# Nanobody substitutions against a Rhodospirillales response regulator

The surface covered by the binder is a stretch of helices and adjoining loops on a response regulator from Rhodospirillales, possibly one domain of a longer protein. The binder is a nanobody of 115 residues.

Target: MIDAPVKRVLVIDDDQGFRDFARDAALSQGWAVETAANGQGGCTAFTRFKPDVVVLDIVMPEMDGFEVLRWFAQSGAVAKFIVLTGYNPDYANAAEKLGGAMGLNQVQMLTKPVRLATLVAAIAG

Starting nanobody: QVQLQESGGGLVQPGGSLRLSCAASGSVSGIILTGWYRQPPGKQREWVATILRDGFTVYADSVKGRFAISRDNAKNTVYLQMNDLKPEDTAVYYCNALTRKSGSWGQGTQVTVSS

The predicted pose of the binder on its target:
Amino acid sequence: MIDAPVKRVLVIDDDQGFRDFARDAALSQGWAVETAANGQGGCTAFTRFKPDVVVLDIVMPEMDGFEVLRWFAQSGAVAKFIVLTGYNPDYANAAEKLGGAMGLNQVQMLTKPVRLATLVAAIAG
Amino acid sequence: QVQLQESGGGLVQPGGSLRLSCAASGSVSGIILTGWYRQPPGKQREWVATILRDGFTVYADSVKGRFAISRDNAKNTVYLQMNDLKPEDTAVYYCNALTRKSGSWGQGTQVTVSS
Repeated sequence: MIDAPVKRVLVIDDDQGFRDFARDAALSQGWAVETAANGQGGCTAFTRFKPDVVVLDIVMPEMDGFEVLRWFAQSGAVAKFIVLTGYNPDYANAAEKLGGAMGLNQVQMLTKPVRLATLVAAIAG
Repeated sequence: QVQLQESGGGLVQPGGSLRLSCAASGSVSGIILTGWYRQPPGKQREWVATILRDGFTVYADSVKGRFAISRDNAKNTVYLQMNDLKPEDTAVYYCNALTRKSGSWGQGTQVTVSS
């Protein structure tokens, strides 16, 4: 398979440090990457960029990640969703259950801080 | 910090109905979603239904069409209307409210469906 399509990764997170970290990680793997600093920007970028994988921080100031997940589900989004949370397993569990119940087929939770290798493996898998 | 109080549980026959209430107090403006969970005897707690801040509702497959979650913002109360109850719905029902930073749980209310 010498002609595999390039993986397309959208990163939605209000933290510039994390966006830069995730961009560098994706570029190191030869993946196409776009970033967005908030939920609204992320929804707009999704439509334009058409990612295979969305990395989404659930805790954001304006449009929280649950509202973003709902938008993706209602829009018929077909992508893998990696949802980041900074703590509390109840939060992670809620995001996974809601994503699945709203019809998103691939939702995986990761806890911040996340290691480079862990993030790369989640995106690749 | 959000405090939650469930009520409305009880004993009901199969096919019957109950309405559970979850009254919230404290820092209620920070709630982004409220959910109902249940713990059947001898089993792990399981998710039942959630209502988002904008009113969107999501249900577990096992309760779709029988249960309805709703909210009265003036009373800071979330309801779970349970219709066509079955013995497998027997459980302690808990409400949970999530904010950006934390989650709060109520103390639970017992629902028993038995002939």

Every complex here is a computed model, and every outcome is a prediction drawn from such models rather than a measurement.

Numbering runs sequentially along each chain and follows no antibody scheme. All substitutions are in the nanobody, whose binding loops are CDR1, CDR2 and CDR3. Each round modifies the baseline, the best design so far. The first baseline is the starting nanobody, which has no reliable placement on the target, so its contacts are unknown.

## Round 1: F56N, R100I, K101M

Problem: CDR2 trades aromatic Phe56 for polar asparagine, while Arg100 and Lys101 in CDR3 become hydrophobic. How does the design fare?

Solution: It ranks worse. Its placement remains uncertain, so no contact explains the decline.

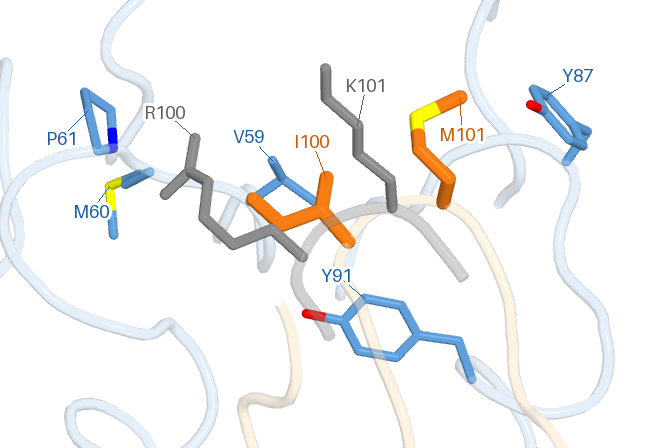
R100I and K101M with target residues including Val59 and Tyr91, showing old side chains in gray, new ones in orange and the target's in blue. Only one of the repeated predictions is pictured each time, with dashes for its possible hydrogen bonds; the text goes by what most predictions agree on, which may be fewer bonds.

## Round 2: L33I, L52N, F56H

Problem: Leu33 in CDR1 becomes its isomer isoleucine, and Leu52 and Phe56 in CDR2 turn more polar. What happens to predicted binding?

Solution: Computed binding goes down. The cost may lie in losing hydrophobic surface from CDR2, but there is no dependable pose to check.

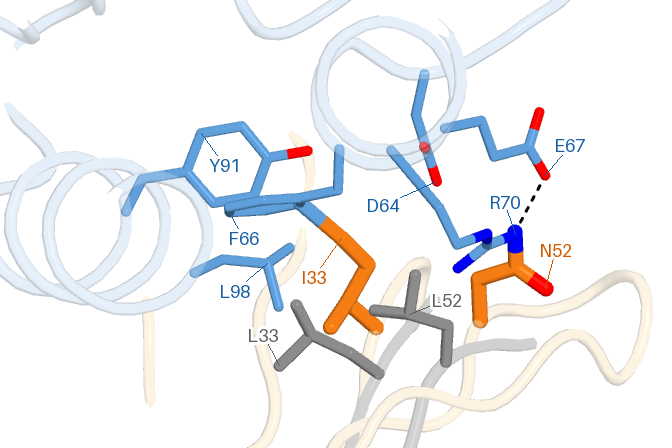
L33I and L52N with target Phe66, Arg70 and Leu98.

## Round 3: L33Y, L52Y

Problem: Leucines in CDR1 and CDR2 both become tyrosine, a larger, aromatic residue with a hydroxyl group. What follows?

Solution: The variant is expected to be a weaker binder. It finds no clear position, and the effects of the two rings cannot be separated.

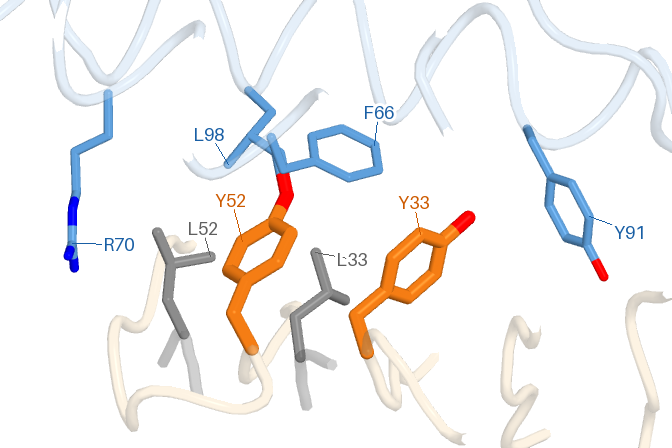
L52Y and L33Y with target Phe66, Arg70, Tyr91 and Leu98.

## Round 4: G30S, K101G

Problem: CDR1 loses a flexible glycine, and CDR3 gains one in place of a positive charge. Does the ranking move?

Solution: It stays about level, and the baseline is kept. Neither Ser30 nor Gly101 touches the target consistently, which may be why little changes.

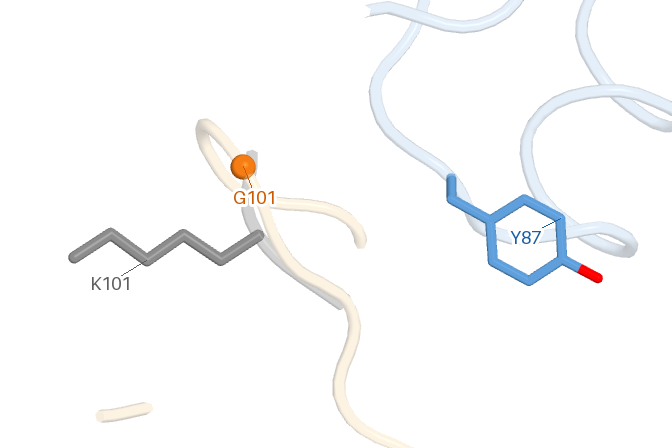
K101G with target Tyr87.

## Round 5: L33W, V58K

Problem: Bulky tryptophan replaces Leu33, and charged lysine replaces Val58 in CDR2. What is the prediction?

Solution: Computed binding falls. Tryptophan needs room and lysine is costly to bury, but with the pose unresolved, either explanation is a guess.

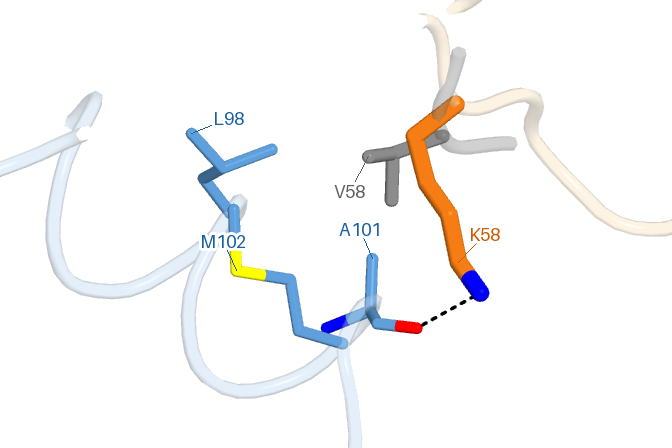
V58K with target Leu98, Ala101 and Met102.

## Round 6: L52Q, F56M, L98E

Problem: In CDR2, Leu52 turns polar and Phe56 exchanges its ring for a flexible chain. The nanobody's Leu98, in CDR3, turns acidic. How does this compare?

Solution: This design ranks below the baseline. It gives up hydrophobic character in both loops, a possible cause that the uncertain model cannot confirm.

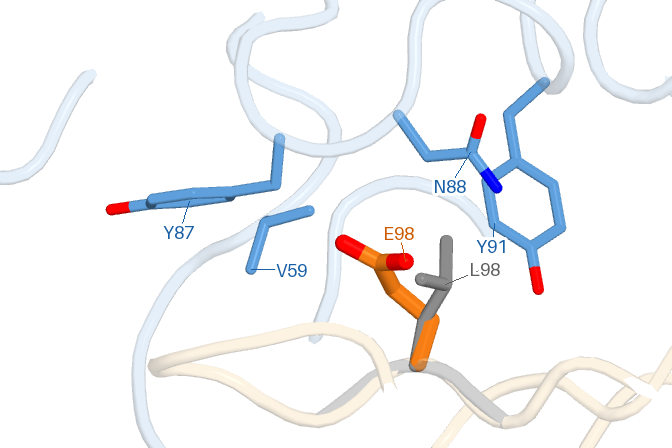
L98E with target Val59, Asn88 and Tyr91, the old binder overlaid on the new pose.

## Round 7: L33H, R53I

Problem: Leu33 becomes a polar ring, while Arg53 in CDR2 swaps its charge for a branched hydrocarbon. Which way does the prediction go?

Solution: A weaker binder is expected. No trustworthy contacts emerge to show why.

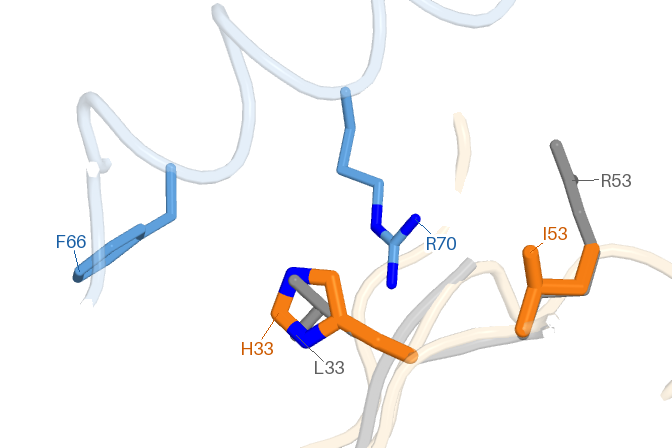
L33H and R53I with target Phe66 and Arg70, the old binder overlaid on the new pose.

## Round 8: L33D, R100K, G103V

Problem: Leu33 turns acidic, position 100 stays positive, and Gly103 in CDR3 becomes valine. What results?

Solution: The ranking worsens, and the pose stays undefined. Valine restricts a backbone far more than glycine does, though the charge changes could equally matter.

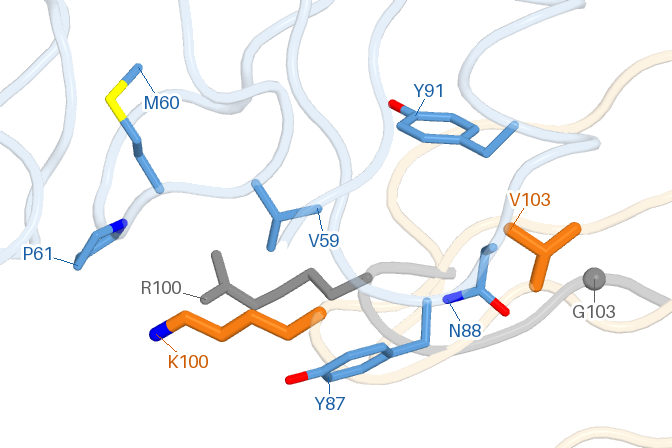
R100K and G103V with target Val59, Asn88 and Tyr91.

## Round 9: L52Y, K101G

Problem: Tyrosine at position 52 is paired with removal of the Lys101 side chain. How does the pair do?

Solution: Computed binding goes down, with no settled placement. K101G was part of a neutral pair in round 4, which hints that tyrosine does not help in this setting.

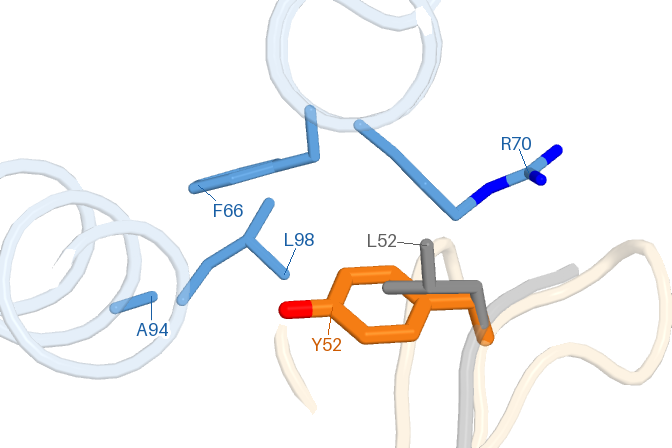
L52Y with target Phe66, Arg70, Ala94 and Leu98.

## Round 10: R53F, D54N

Problem: Neighboring, opposite charges in CDR2 give way to an aromatic ring and a neutral amide. What is the effect?

Solution: The variant ranks worse. Neither new residue can form a salt bridge, but the model is too uncertain to say whether that matters.

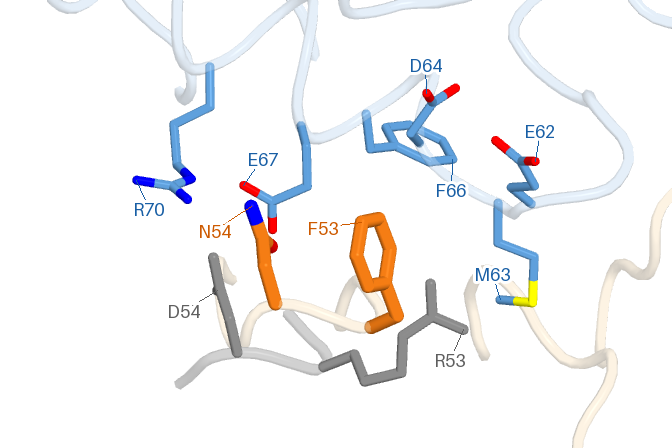
R53F and D54N with target Asp64, Phe66, Glu67 and Arg70.

## Round 11: L33Q, D54E, K101W

Problem: Leu33 turns polar, Asp54 lengthens while keeping its charge, and Lys101 becomes a large aromatic. Where does the design rank?

Solution: It ranks worse than the baseline. With no credible pose, the reason stays open.

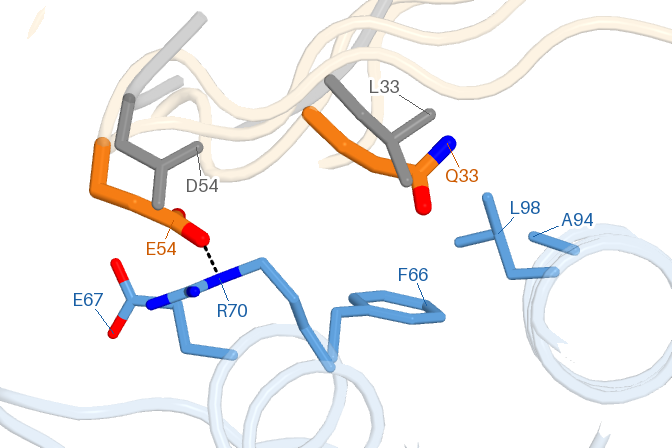
D54E and L33Q with target Phe66, Arg70 and Leu98.

## Round 12: L52P, D54S, R100S

Problem: Rigid proline replaces Leu52, and small serines replace the charged Asp54 and Arg100. What should we expect?

Solution: The design is expected to be a weaker binder, again without a firm placement. Proline may distort CDR2, but its effect is not isolated.

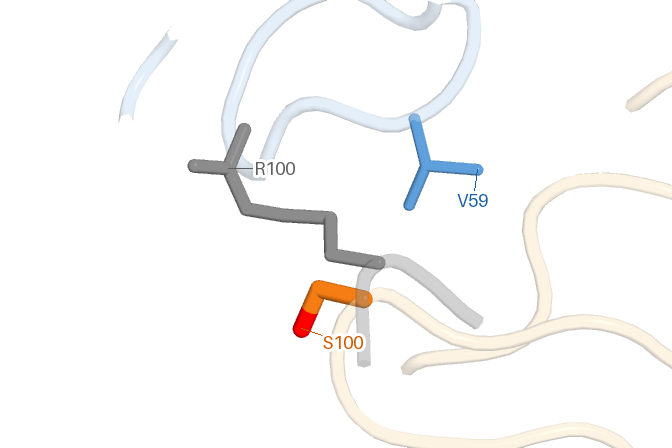
R100S with target Val59, the old binder overlaid on the new pose.

## Round 13: I32F, S102W

Problem: Aromatic rings replace Ile32 in CDR1 and Ser102 in CDR3. Does predicted binding change?

Solution: Computed binding is essentially unchanged. The added bulk yields no reliable pose, and the starting nanobody remains the baseline.

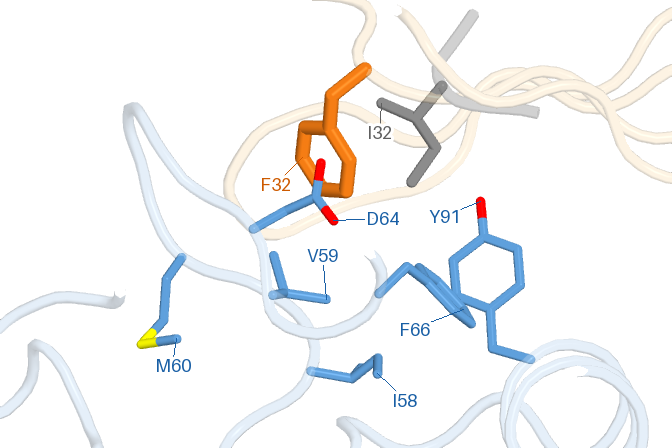
I32F with target Val59, Asp64, Phe66 and Tyr91.

## Round 14: L52Y, R100S

Problem: Leu52 becomes tyrosine, and the long, charged Arg100 shrinks to serine. How does this combination fare?

Solution: It ranks far better and becomes the baseline, now with a defined pose. Tyr52 hydrogen-bonds to the backbone of target Phe66 and lies against that residue, Glu67, Arg70 and Leu98. Tyrosine plausibly suits this mixed patch because its ring covers nonpolar surface while its hydroxyl can reach a polar partner. Ser100 only grazes target Val59 and Tyr91, so its contribution may be the removal of an obstructing arginine.

Both substitutions appeared earlier in designs that ranked worse: L52Y in rounds 3 and 9, and R100S in round 12. They may need each other, though neither is tested alone.

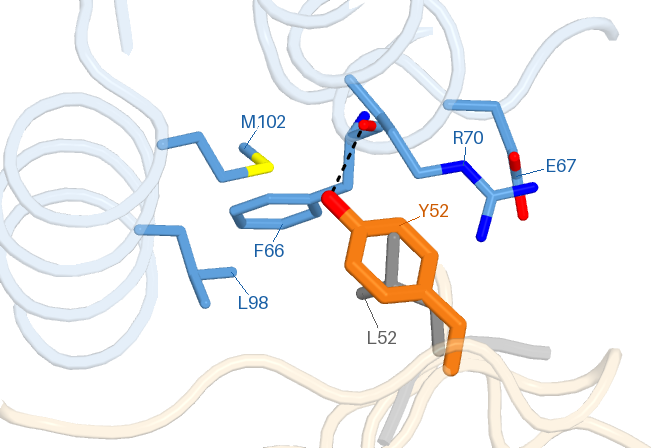
L52Y with target Phe66, Glu67, Arg70, Leu98 and Met102.

## Round 15: L33P, S100V, S102T

Problem: Leu33 rests against target Phe66 and Leu98, Ser100 brushes Val59 and Tyr91, and Ser102 makes a backbone hydrogen bond to Tyr91. What do proline, valine and threonine do in their places?

Solution: Computed binding drops sharply, and the pose shifts. Pro33 meets target Glu67 instead, Val100 has no lasting contact, and Thr102 only skims Tyr91.

The nanobody's Ile32 and Arg53 both lose target Asp64, and Tyr52 loses target Leu98. Framework residues gain contacts, with Tyr37 against target Ala94 and Arg45 in a salt bridge to Asp90, but these apparently do not compensate. Disruption of both the hydrophobic patch and the bond to Tyr91 is a likely cause.

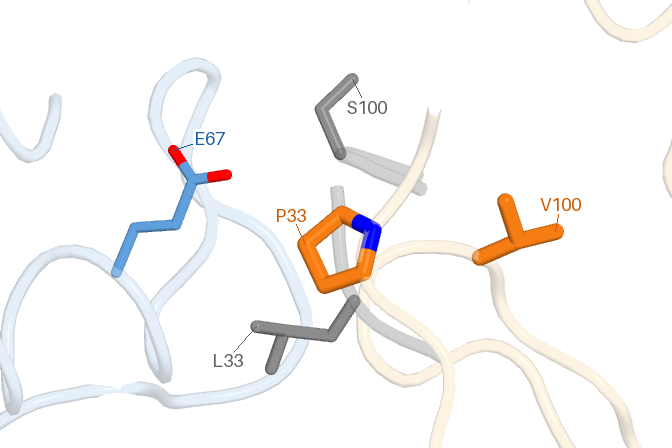
L33P and S100V with target Glu67, the old binder overlaid on the new pose.

## Round 16: L98I, K101G, G103S

Problem: In CDR3, Leu98 contacts target Phe66, Asp90 and Tyr91, and Lys101 bonds through its backbone to Tyr91. Gly103 lies at the fringe of target Asn88, Asp90 and Tyr91. What comes of isoleucine, glycine and serine here?

Solution: The design is expected to be a stronger binder, and all three substitutions enter the baseline. Ile98 keeps Phe66 and Tyr91 but leaves Asp90. Gly101 retains the backbone bond, which needs no side chain. Ser103 hydrogen-bonds to Asn88 and Asp90 and sits against the latter.

A small hydroxyl side chain suits that polar edge and may explain the gain, although the three changes share the result. The ranking improves even as Arg53 loses its salt bridge to target Asp64.

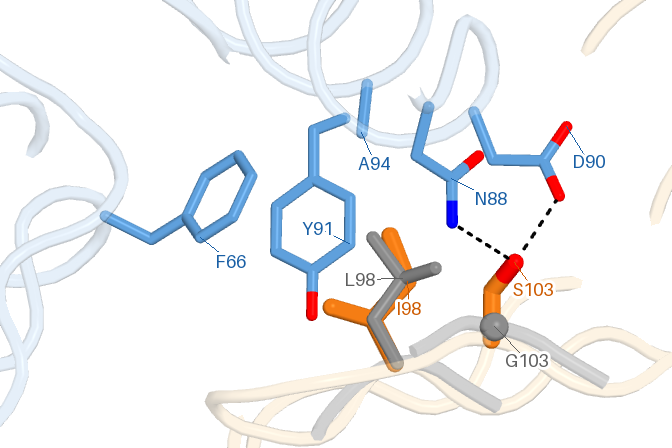
L98I and G103S with target Phe66, Asn88, Asp90, Tyr91 and Ala94.

## Round 17: L33I, G101M, S102W

Problem: Leu33, against target Phe66 and Leu98, changes its branching. Gly101 and Ser102, whose backbones bond to target Tyr91, become much larger. How does the design respond?

Solution: It ranks far worse and adopts a different pose. Ile33 touches target Phe66, Tyr91 and Ala94. Met101 just reaches Asn88, and Trp102 makes its backbone bond to Asn88 instead of Tyr91.

The nanobody's Ile32 moves from target Asp64 to Phe66 and Tyr91, and Tyr52 gains a bond to the backbone of Ala94. Framework Trp47 loses target Leu98 and Ala101. The enlarged CDR3 may no longer fit beside Tyr91. Size at position 101 alone is an unlikely explanation, since lysine there kept the bond.

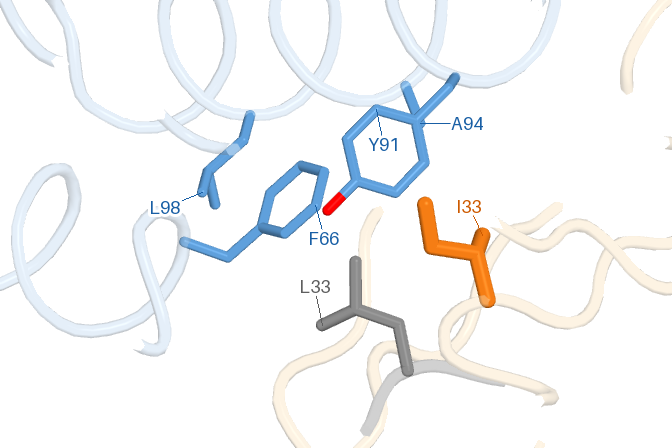
L33I with target Phe66, Tyr91, Ala94 and Leu98.

## Round 18: L33I, F56S

Problem: Leu33 contacts target Phe66 and Leu98, while Phe56 lies against target Arg70 and Met102. What happens with isoleucine and serine, respectively?

Solution: Computed binding goes down steeply, and the model no longer places the nanobody reliably. Serine cannot cover methionine and the flank of arginine as an aromatic ring can, which may remove an anchor. However, L33I also appears in the declines of rounds 2 and 17 and could contribute.

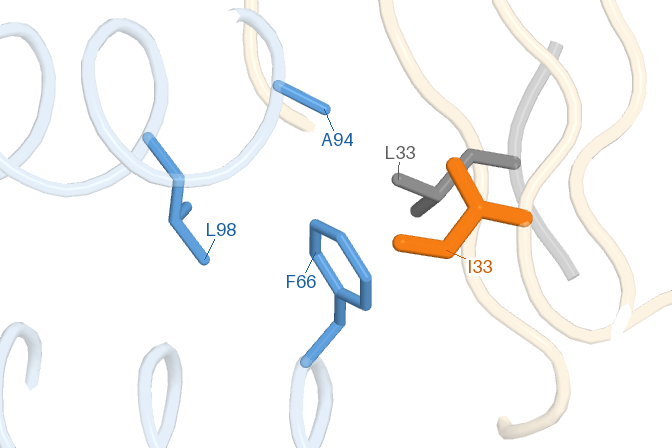
L33I with target Phe66, Ala94 and Leu98.

## What this target wants from a binder

The best design is that of round 16, carrying L52Y, L98I, R100S, K101G and G103S. It ranks far better than the start, and its predicted interface is moderately confident.

Final nanobody: QVQLQESGGGLVQPGGSLRLSCAASGSVSGIILTGWYRQPPGKQREWVATIYRDGFTVYADSVKGRFAISRDNAKNTVYLQMNDLKPEDTAVYYCNAITSGSSSWGQGTQVTVSS

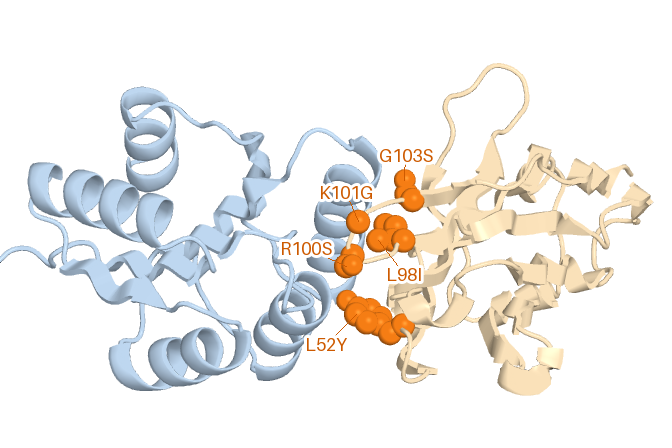
The whole final complex, with the target pale blue, the binder pale orange and side chains that differ from the start as orange spheres.

The predictions favor hydrophobic cover over the target's helices. Nanobody Leu33 and Ile98 meet target Phe66, while Leu33, Trp47, Thr50 and Val58 surround target Leu98. In CDR2, they favor tyrosine at 52, combining ring contacts with a hydrogen bond, and aromatic Phe56 against target Arg70 and Met102. Acidic Asp54 adds a salt bridge to Arg70.

In CDR3, the favored pattern is a run of small residues. Thr99, Ser100, Gly101 and Ser102 make backbone hydrogen bonds to target Tyr91. Ser103 bonds to target Asn88 and Asp90, and framework Trp105 also bonds to Asp90.

The predictions discourage replacing Leu33 or Phe56, keeping arginine at 100, and enlarging positions 101 and 102 together. Because every round combines substitutions, these preferences are best supported as a set.